The binder covers a largely helical surface of photosystem I assembly protein Ycf3 from Microcystis aeruginosa, where tyrosines and aliphatic side chains form a patch bordered by charged residues. The binder is an antibody Fv. All structures and outcomes described here are computed, and none comes from an experiment.

Target sequence: MAYLNRGVLYYHQQQEPDLALSDYNQAININPREAQAYANRGVLYYYRQEREKAIRDLRQAAELFRQQGDAFYEEIMKVLRELGAV

Starting design: VH: QVQLVQSGAEVKKPGASVKVSCKASGYTFTDYSMNWVRQATGQGLEWMGGMNLKSGNTGYAQKFQGRVTMTTNTAISTAYMELSSLRSEDTAVYYCVRLNYYSDSDDSDGWFDPWGQGTLVTVSS VL: QSVLTQPPSASGTPGQRVTISCSGSSSYFRLFGVSWYQQLPGTAPKLLIYSNNKRPSGVPDRFSGSKSGTSASLAIGGLQSEDEADYYCAAPSLKDGAGAVFGGGTRLTVL

Here is the predicted structure of the unmutated complex.
């Protein structure tokens, strides 16, 4: 959680996307089941023109949200469908 | 102080190419994607493509695939958009725009700020 | 293809509150934020709202944004003559890579 929150802070307030990416990577390393960290990294990859990495992360986020009973699963699946990834 | 300054207006004949430049200042050029948006007279805004300035990855709108090329000269913090095989319907103001992006626990977002002043490209015979 | 639908026009008198809608696919509005742009005649668009409801520095607080379901709204309170402009919403266009789609624009007239 601390690395996820720091990643959001660096990206948002300091506009340091590489540091945000590093913090998302650390959040995932500490907790590989943190669905929101994959979703955040997926969106960052999407805006960086890294479509395949974005899809990979969004798929992982969707699966974790599904396993956790989180309704956000359904919204991510809609995005994946629009990307042609389901 | 963040600023995007574009090259001047151009008049072209059908079939020609145009290359519009966009010089950035006031920020670290390669930390952001550079994107291009056009607006035909009396029409809405149309996204053309974007480029990750560190990796060189590009994404082009399907409509322009094969006619548009986006390049940079990072030594002078300048992005370029070249549109080939021009037609009269390509008459528009062309904007370069910096893509900002972030995500937090509730939101993920990208937005365009700043915009260049625009470059009018007129295609007429 | 994703389409963002805005009313083509809106109007109000000075001091009124005006709302401009933007509707589209619900999947984009949950994961991605909506941004709003103001375009004064003869000028480049200017960022007005990002991340659904956030204002950049220099934008007056009488401009506000919100999002609910498949719809986003821009509200302009205390309408002034200088608010007469075109207003665009924007969201990702996922079919074209990391692209964007703009709404068709709303011409706001201050009566």
């Amino acid at each position: 959680m601390a690395y996820l929150n720091r990643g959001v802070l660096y990206y948002h307030q300091q506009q340091e996307p590489d540091l945000a990416l590093s913090d998302y990577n650390q959040a995932i390393n500490i907790n590989p089941r943190e669905a929101q960290a994959y979703a955040n990294r997926g969106v960052l990859y999407y805006y960086r023109q890294e479509r395949e990495k974005a899809i990979r992360d969004l798929r992982q986020a969707a699966e974790l949200f599904r396993q956790q009973g989180d309704a956000f699963y359904e919204e991510i699946m809609k995005v994946l469908r629009e990307l042609g990834a389901v | 102080q963040v600023q995007l300054v574009q090259s001047g207006a151009e008049v072209k004949k059908p079939g020609a190419s145009v290359k519009v430049s966009c010089k950035a200042s006031g920020y670290t050029f390669t930390d952001y994607s550079m994107n291009w948006v056009r607006q035909a007279t009396g029409q809405g805004l149309e996204w053309m493509g974007g480029m990750n300035l560190k990796s060189g990855n590009t994404g082009y709108a399907q409509k322009f695939q094969g006619r548009v090329t986006m390049t940079t000269n990072t030594a002078i913090s300048t992005a370029y958009m070249e549109l080939s095989s021009l037609r009269s319907e390509d008459t528009a103001v062309y904007y370069c725009v910096r893509l900002n992006y972030y995500s937090d626990s509730d939101d993920s977002d990208g937005w365009f700020d700043p915009w260049g002043q625009g470059t009018l490209v007129t295609v007429s015979s | 293809q994703s389409v963002l639908t805005q009313p083509p026009s809106a109007s109000g008198t000075p001091g009124q509150r005006v709302t401009i809608s933007c509707s589209g696919s619900s999947s984009y509005f949950r994961l991605f934020g909506v941004s709003w742009y103001q375009q004064l005649p003869g000028t480049a668009p200017k960022l007005l709202i990002y991340s659904n409801n956030k204002r950049p520095s220099g934008v007056p607080d009488r401009f506000s944004g919100s999002k609910s379901g498949t719809s986003a709204s821009l509200a302009i309170g205390g309408l002034q003559s200088e608010d007469e402009a075109d207003y665009y919403c924007a969201a990702p266009s996922l079919k074209d890579g990391a692209g964007a789609v703009f709404g068709g624009g709303t011409r706001l007239t201050v009566l």

The prefixes H: and L: mark the binder's heavy and light chains, and target residues have no prefix. Numbering is sequential along each chain. Each candidate is made from, and compared with, the best design so far, called the parent sequence.

## Candidate 1

H:D104L/H:G110A changes CDR-H3, where H:Asp104 grazes Asn40 and H:Gly110 grazes Tyr47. The candidate ranks lower and is dropped. No reliable pose emerges for it, so contacts cannot explain the loss, and neither edit can be singled out.

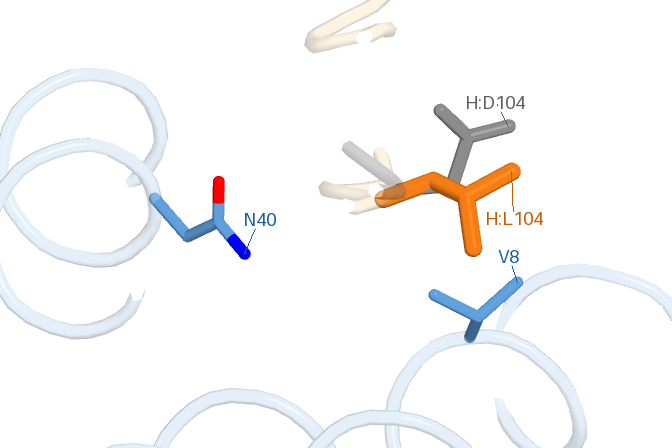
H:D104L near Val8 and Asn40, with the old side chain gray, the new one orange and target residues blue. These views use one predicted model apiece and draw its polar contacts as dashes; the text follows the consensus of the predictions, so the two can differ.

## Candidate 2

L:F29N replaces a CDR-L1 phenylalanine that has no stable target contact. The result is a large predicted gain and becomes the parent sequence. The backbone of L:Asn29 hydrogen-bonds to Glu75, and heavy-chain contacts also appear, including H:Tyr102 against Tyr10. Because the new bond uses the backbone, the benefit may come from how the loop settles without the ring.

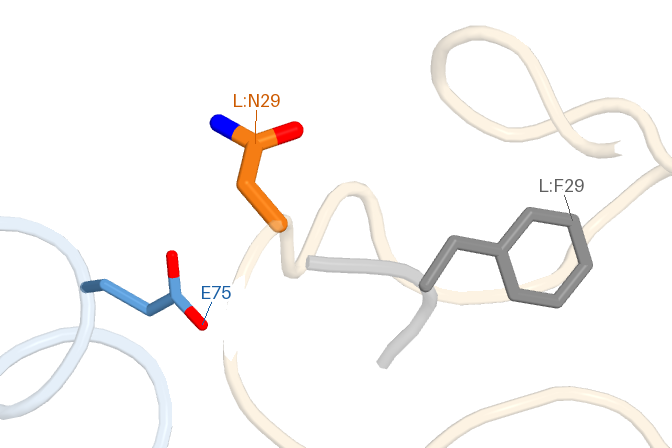
L:F29N beside Glu75, with the old binder laid onto the new pose.

## Candidate 3

L:G99L adds a side chain in CDR-L3, where glycine only brushes Tyr46. This candidate is a better predicted binder, and the edit is carried forward. L:Leu99 lies against Tyr46 and Tyr47, probably filling space beside the rings and burying their nonpolar faces.

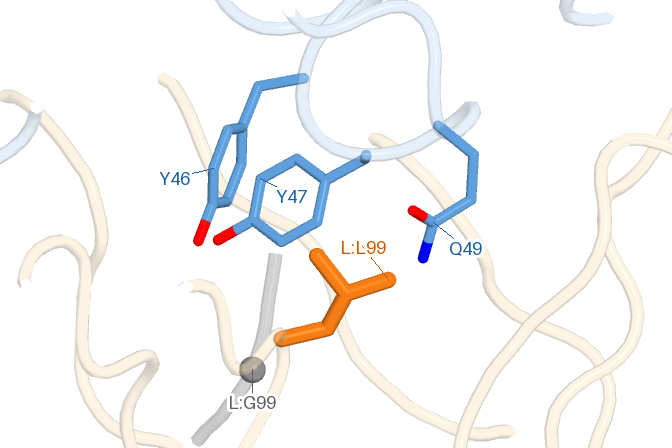
L:G99L with Tyr46, Tyr47 and Gln49.

## Candidate 4

H:Y32D/H:Y101T removes two rings. In CDR-H1, H:Tyr32 rests on Pro17 and hydrogen-bonds to the Gln15 backbone. In CDR-H3, H:Tyr101 contacts Gln13, Val43, Leu44 and Tyr47 and bonds to the Asn40 backbone. The ranking hardly moves, and the parent sequence stays. In a shifted pose, aspartate still meets Pro17 and threonine meets Leu44 and Tyr47, which may be enough packing here.

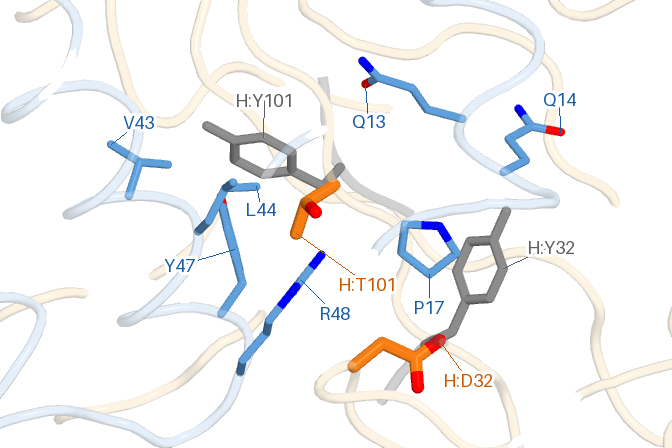
H:Y32D/H:Y101T among target residues including Pro17, Val43, Leu44 and Tyr47.

## Candidate 5

H:S105E puts an acid in CDR-H3, where serine lightly touches Arg6 and Gln36. Predicted binding is about the same, and the edit is not kept. Glutamate only skims Asn5 and Gln36 and forms no salt bridge with Arg6, suggesting a peripheral position.

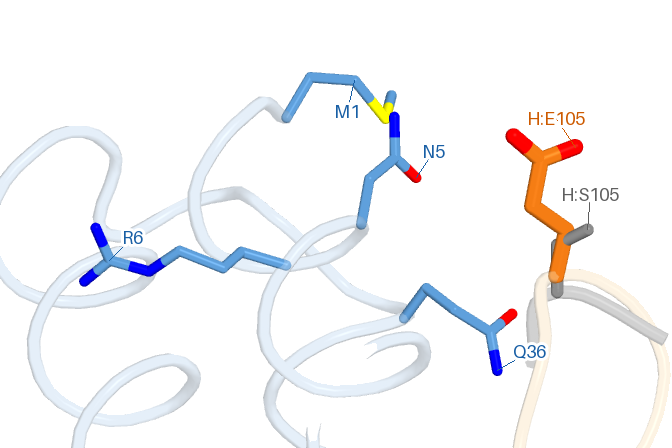
H:S105E near Met1, Asn5, Arg6 and Gln36.

## Candidate 6

H:D107I/L:N29D alters a CDR-H3 aspartate with no stable contact and the CDR-L1 asparagine whose backbone bonds to Glu75. The pair ranks higher and becomes the parent sequence. H:Ile107 also lacks a lasting contact, while L:Asp29 keeps the backbone bond but brings a like charge near Glu75. These contacts do not explain the gain, and neither edit can be credited alone.

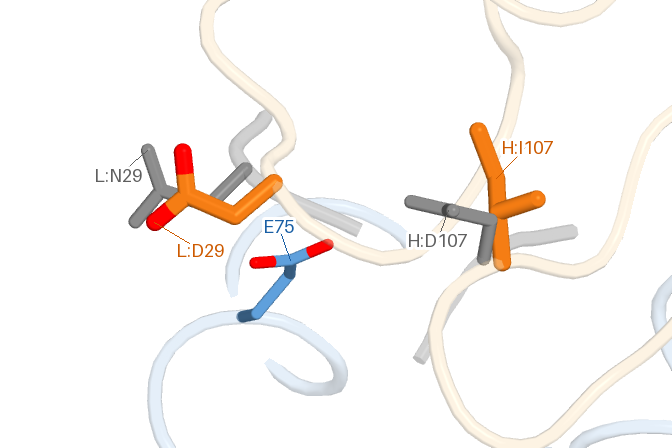
H:D107I/L:N29D, with Glu75 of the target.

## Candidate 7

H:K54R exchanges the CDR-H2 lysine that lies against Asp18 and forms a salt bridge with it. The candidate ranks about level with the parent sequence, which is retained. Arginine preserves both interactions, although it sits near the positive Arg48. Either basic side chain appears to serve.

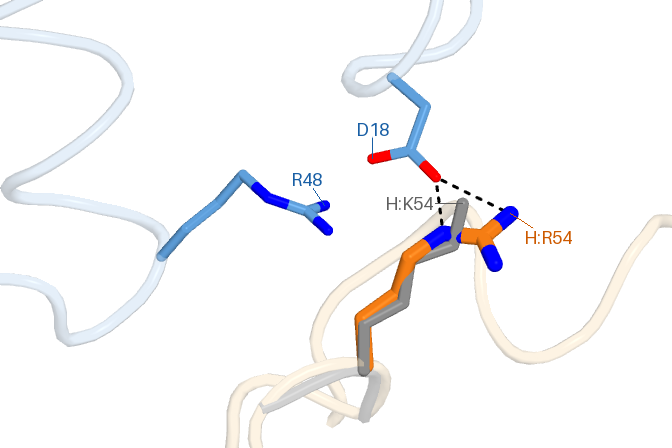
H:K54R with Asp18 and Arg48.

## Candidate 8

H:Y102H changes a CDR-H3 tyrosine that now makes only glancing contact with His12 and Gln15. There is no clear predicted gain or loss, so tyrosine stays. Histidine is just as loosely engaged, near Gln13 and Gln15, and probably neither ring contributes much.

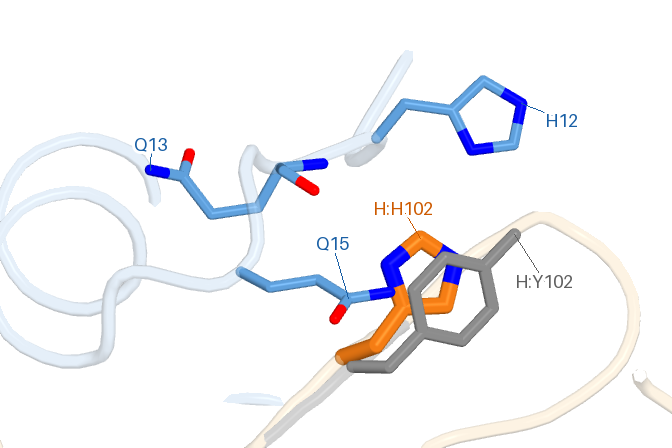
H:Y102H near His12, Gln13 and Gln15.

## Candidate 9

L:Y28K replaces a CDR-L1 tyrosine that lies across Glu75, Lys78 and Val79 and hydrogen-bonds to Glu82. The candidate is predicted to bind worse and is set aside. Lysine still contacts Glu75 and Val79 and forms a salt bridge with Glu82, but loses the packing against Lys78. An ion pair, whose charges are costly to remove from water, apparently does not make up for a broad ring on this helix.

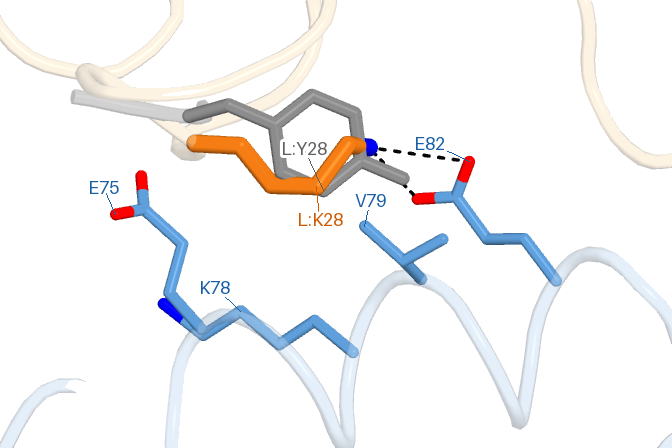
L:Y28K with Glu75, Lys78, Val79 and Glu82.

## Candidate 10

H:Y101V shortens the CDR-H3 tyrosine, which now contacts Ala20, Tyr24, Val43 and Leu44 and hydrogen-bonds to Tyr24 and the Asn40 backbone. The prediction is essentially unchanged, and the edit is not adopted. Valine sits against Leu44 and Tyr47, as threonine did, while H:Ser103 and H:Ser108 pick up Asn40. The loop seems able to compensate for a smaller residue.

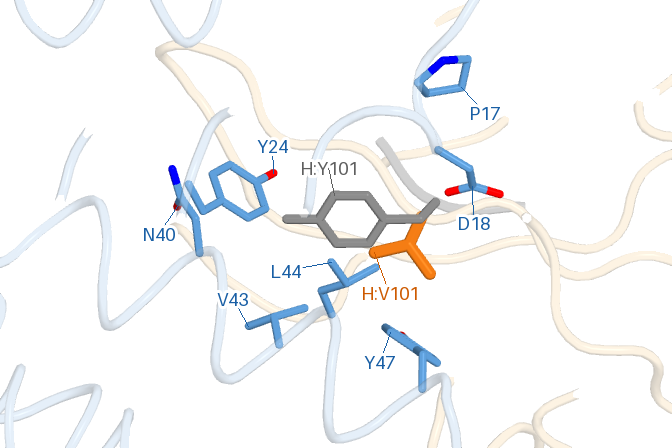
H:Y101V among target residues including Tyr24, Asn40, Leu44 and Tyr47.

## Candidate 11

H:D104T/H:S108H changes CDR-H3, where H:Asp104 has no stable contact and H:Ser108 rests against Val43. A large predicted loss follows, and both edits are discarded. Threonine remains unengaged, while histidine keeps Val43 and adds hydrogen bonds to Gln36 and Asn40. Elsewhere, H:Lys54 loses its packing against Asp18 and H:Asn57 its bond to Gln49. The bulkier histidine may unsettle the wider fit, though its effect is not isolated.

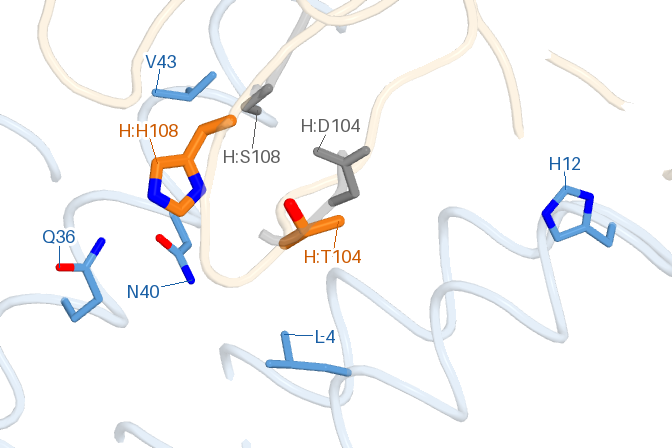
H:D104T/H:S108H with target residues including Gln36, Asn40 and Val43.

## Candidate 12

L:R30F replaces a CDR-L1 arginine that lies against Phe72 and hydrogen-bonds to Gln36 and, through its backbone, to Glu75. The candidate is a far poorer predicted binder and is dropped. The pose shifts, and phenylalanine finds no lasting contact. The site probably suits arginine's flexible stem and polar tip, which a rigid nonpolar ring cannot imitate.

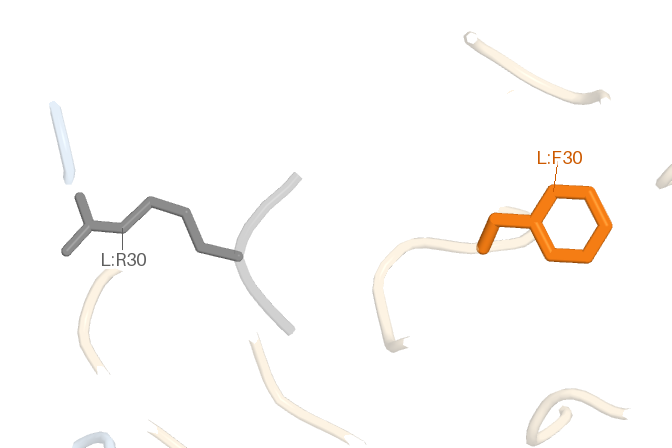
L:R30F, with the old binder laid onto the new pose and no target residue near enough to draw.

## Candidate 13

L:Y28L puts an aliphatic residue in place of the tyrosine that spans Glu75, Lys78 and Val79 and bonds to Glu82. It ranks far lower, so tyrosine stays. Leucine makes no stable contact, and in CDR-H2, H:Asn52 and H:Ser55 lose their bonds to Glu50. Together with the smaller loss for lysine, this suggests that the position needs reach and a polar end as well as nonpolar surface.

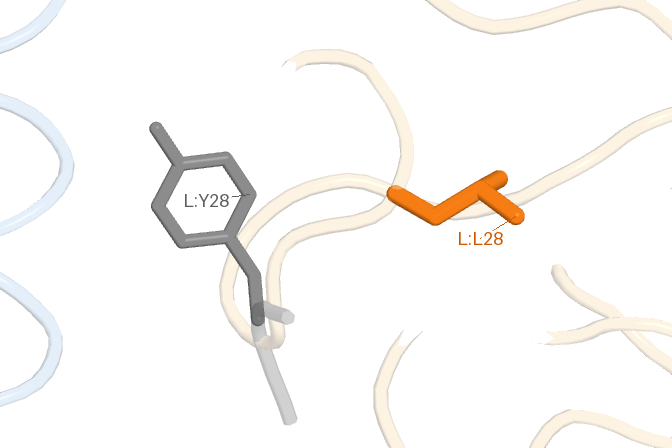
L:Y28L, with the old binder laid onto the new pose and no target residue within drawing range.

## Candidate 14

H:G59S/H:G110F replaces glycines whose backbones hydrogen-bond to the target, H:Gly59 in CDR-H2 to Gln49 and H:Gly110 in CDR-H3 to Tyr47. The pair is far inferior by the score and is not kept. Serine only grazes Gln49, and phenylalanine lies against Tyr47 without the backbone bond. H:Asp109 also loses its bond to Tyr47. Added side chains may prevent a close backbone approach, but each edit's share is unknown.

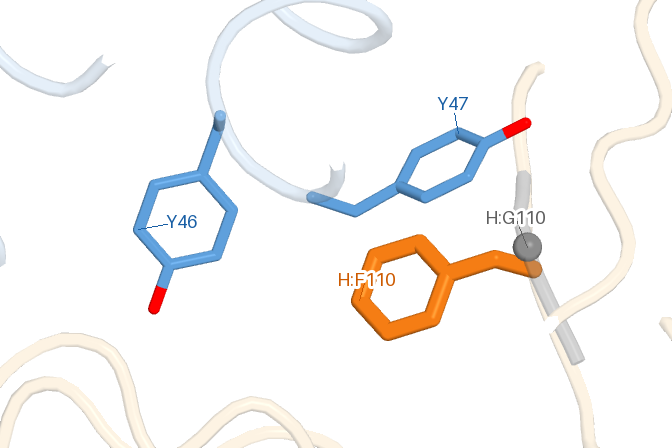
H:G110F beside Tyr46 and Tyr47.

## Candidate 15

H:L99F enlarges the CDR-H3 leucine that sits against Tyr47. The outcome is a predicted loss, and leucine is retained. Phenylalanine still contacts Tyr47, but the backbone bond from H:Gly110 to that residue disappears. The larger ring plausibly crowds a site that leucine already fills.

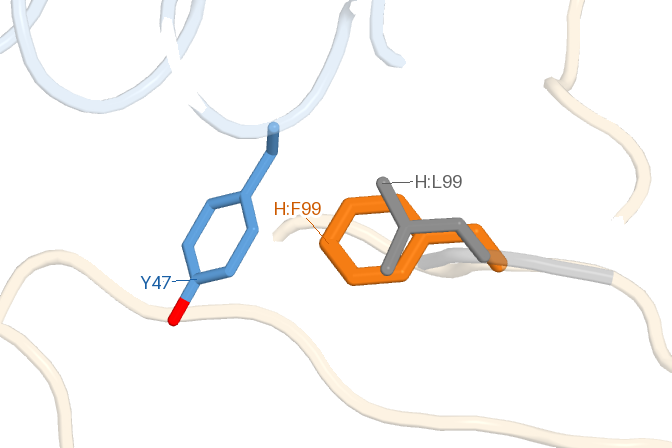
H:L99F against Tyr47.

## Candidate 16

H:K54E/H:D109H reverses the CDR-H2 charge paired with Asp18 and replaces the CDR-H3 aspartate that hydrogen-bonds to Tyr47. The candidate is predicted to bind far worse and is set aside. Glutamate gains a salt bridge with Arg48 but lies near the negative Asp18, while histidine scarcely reaches Tyr47. Repulsion, the missing hydrogen bond or both could be responsible.

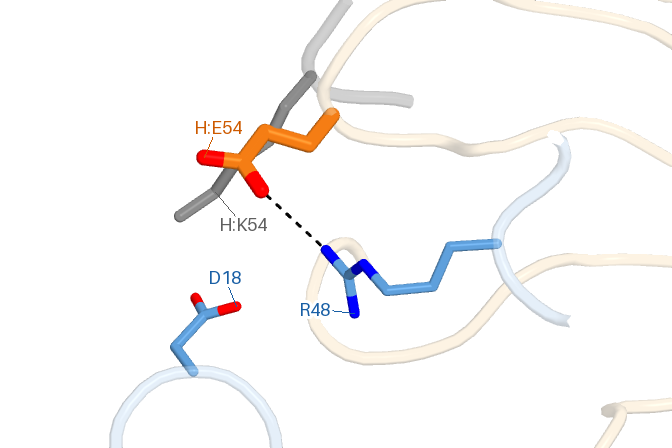
H:K54E with Asp18 and Arg48.

## Candidate 17

L:K95N changes a CDR-L3 lysine whose backbone hydrogen-bonds to the backbone of Glu82. The candidate is about equal by the score, and the parent sequence stands. Asparagine makes the same bond, which suggests that the side chain matters little.

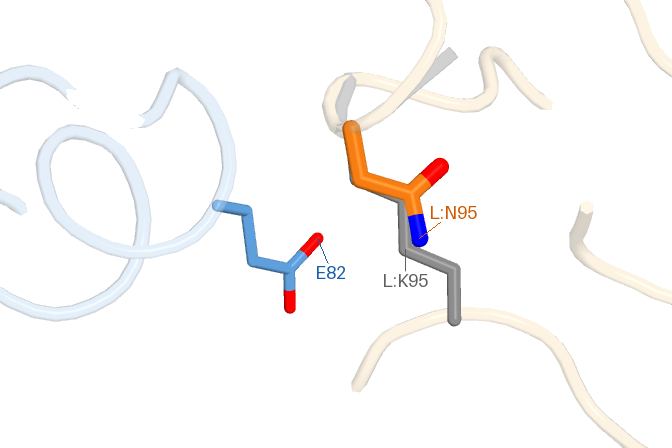
L:K95N beside Glu82.

## The resulting design

Candidate 6 is the best overall and is predicted to bind far better than the starting design. It carries H:D107I/L:F29D/L:G99L, with L:Asp29 reached by way of asparagine, and its interface is modelled with confidence.

Final design: VH: QVQLVQSGAEVKKPGASVKVSCKASGYTFTDYSMNWVRQATGQGLEWMGGMNLKSGNTGYAQKFQGRVTMTTNTAISTAYMELSSLRSEDTAVYYCVRLNYYSDSDISDGWFDPWGQGTLVTVSS VL: QSVLTQPPSASGTPGQRVTISCSGSSSYDRLFGVSWYQQLPGTAPKLLIYSNNKRPSGVPDRFSGSKSGTSASLAIGGLQSEDEADYYCAAPSLKDGALAVFGGGTRLTVL

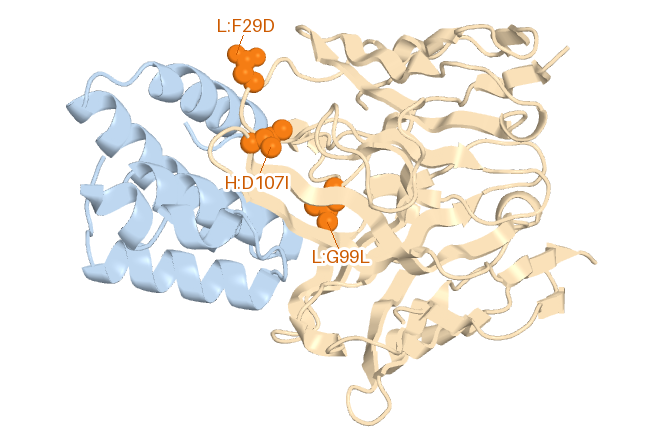
The whole final complex, with the target pale blue, the binder pale orange and side chains that differ from the start as orange spheres.

## What the predictions favor

At the center, the predictions favor snug nonpolar packing on Val43, Tyr46, Tyr47 and Val79, supplied by L:Leu31, L:Phe32, L:Leu94, L:Leu99 and H:Leu99. Leucine is preferred to glycine at L:99 and to phenylalanine at H:99. Tyr47 also takes hydrogen bonds from H:Asp109 and the H:Gly110 backbone, and candidates that lose these rank lower.

Along the helix from Phe72 to Glu82, they favor long side chains that combine packing with a polar tip, namely tyrosine at L:28 and arginine at L:30. The nonpolar replacements tried there bring large predicted losses. Between them, at L:29, a small polar residue is preferred to phenylalanine.

Facing Asp18, lysine or arginine suits H:54. Paired edits suggest, less firmly, avoiding an acid there and avoiding added bulk at H:Gly59, H:Ser108 and H:Gly110. Positions H:32, H:101, H:102, H:105 and L:95 tolerate the substitutions tried, but show no predicted benefit from them.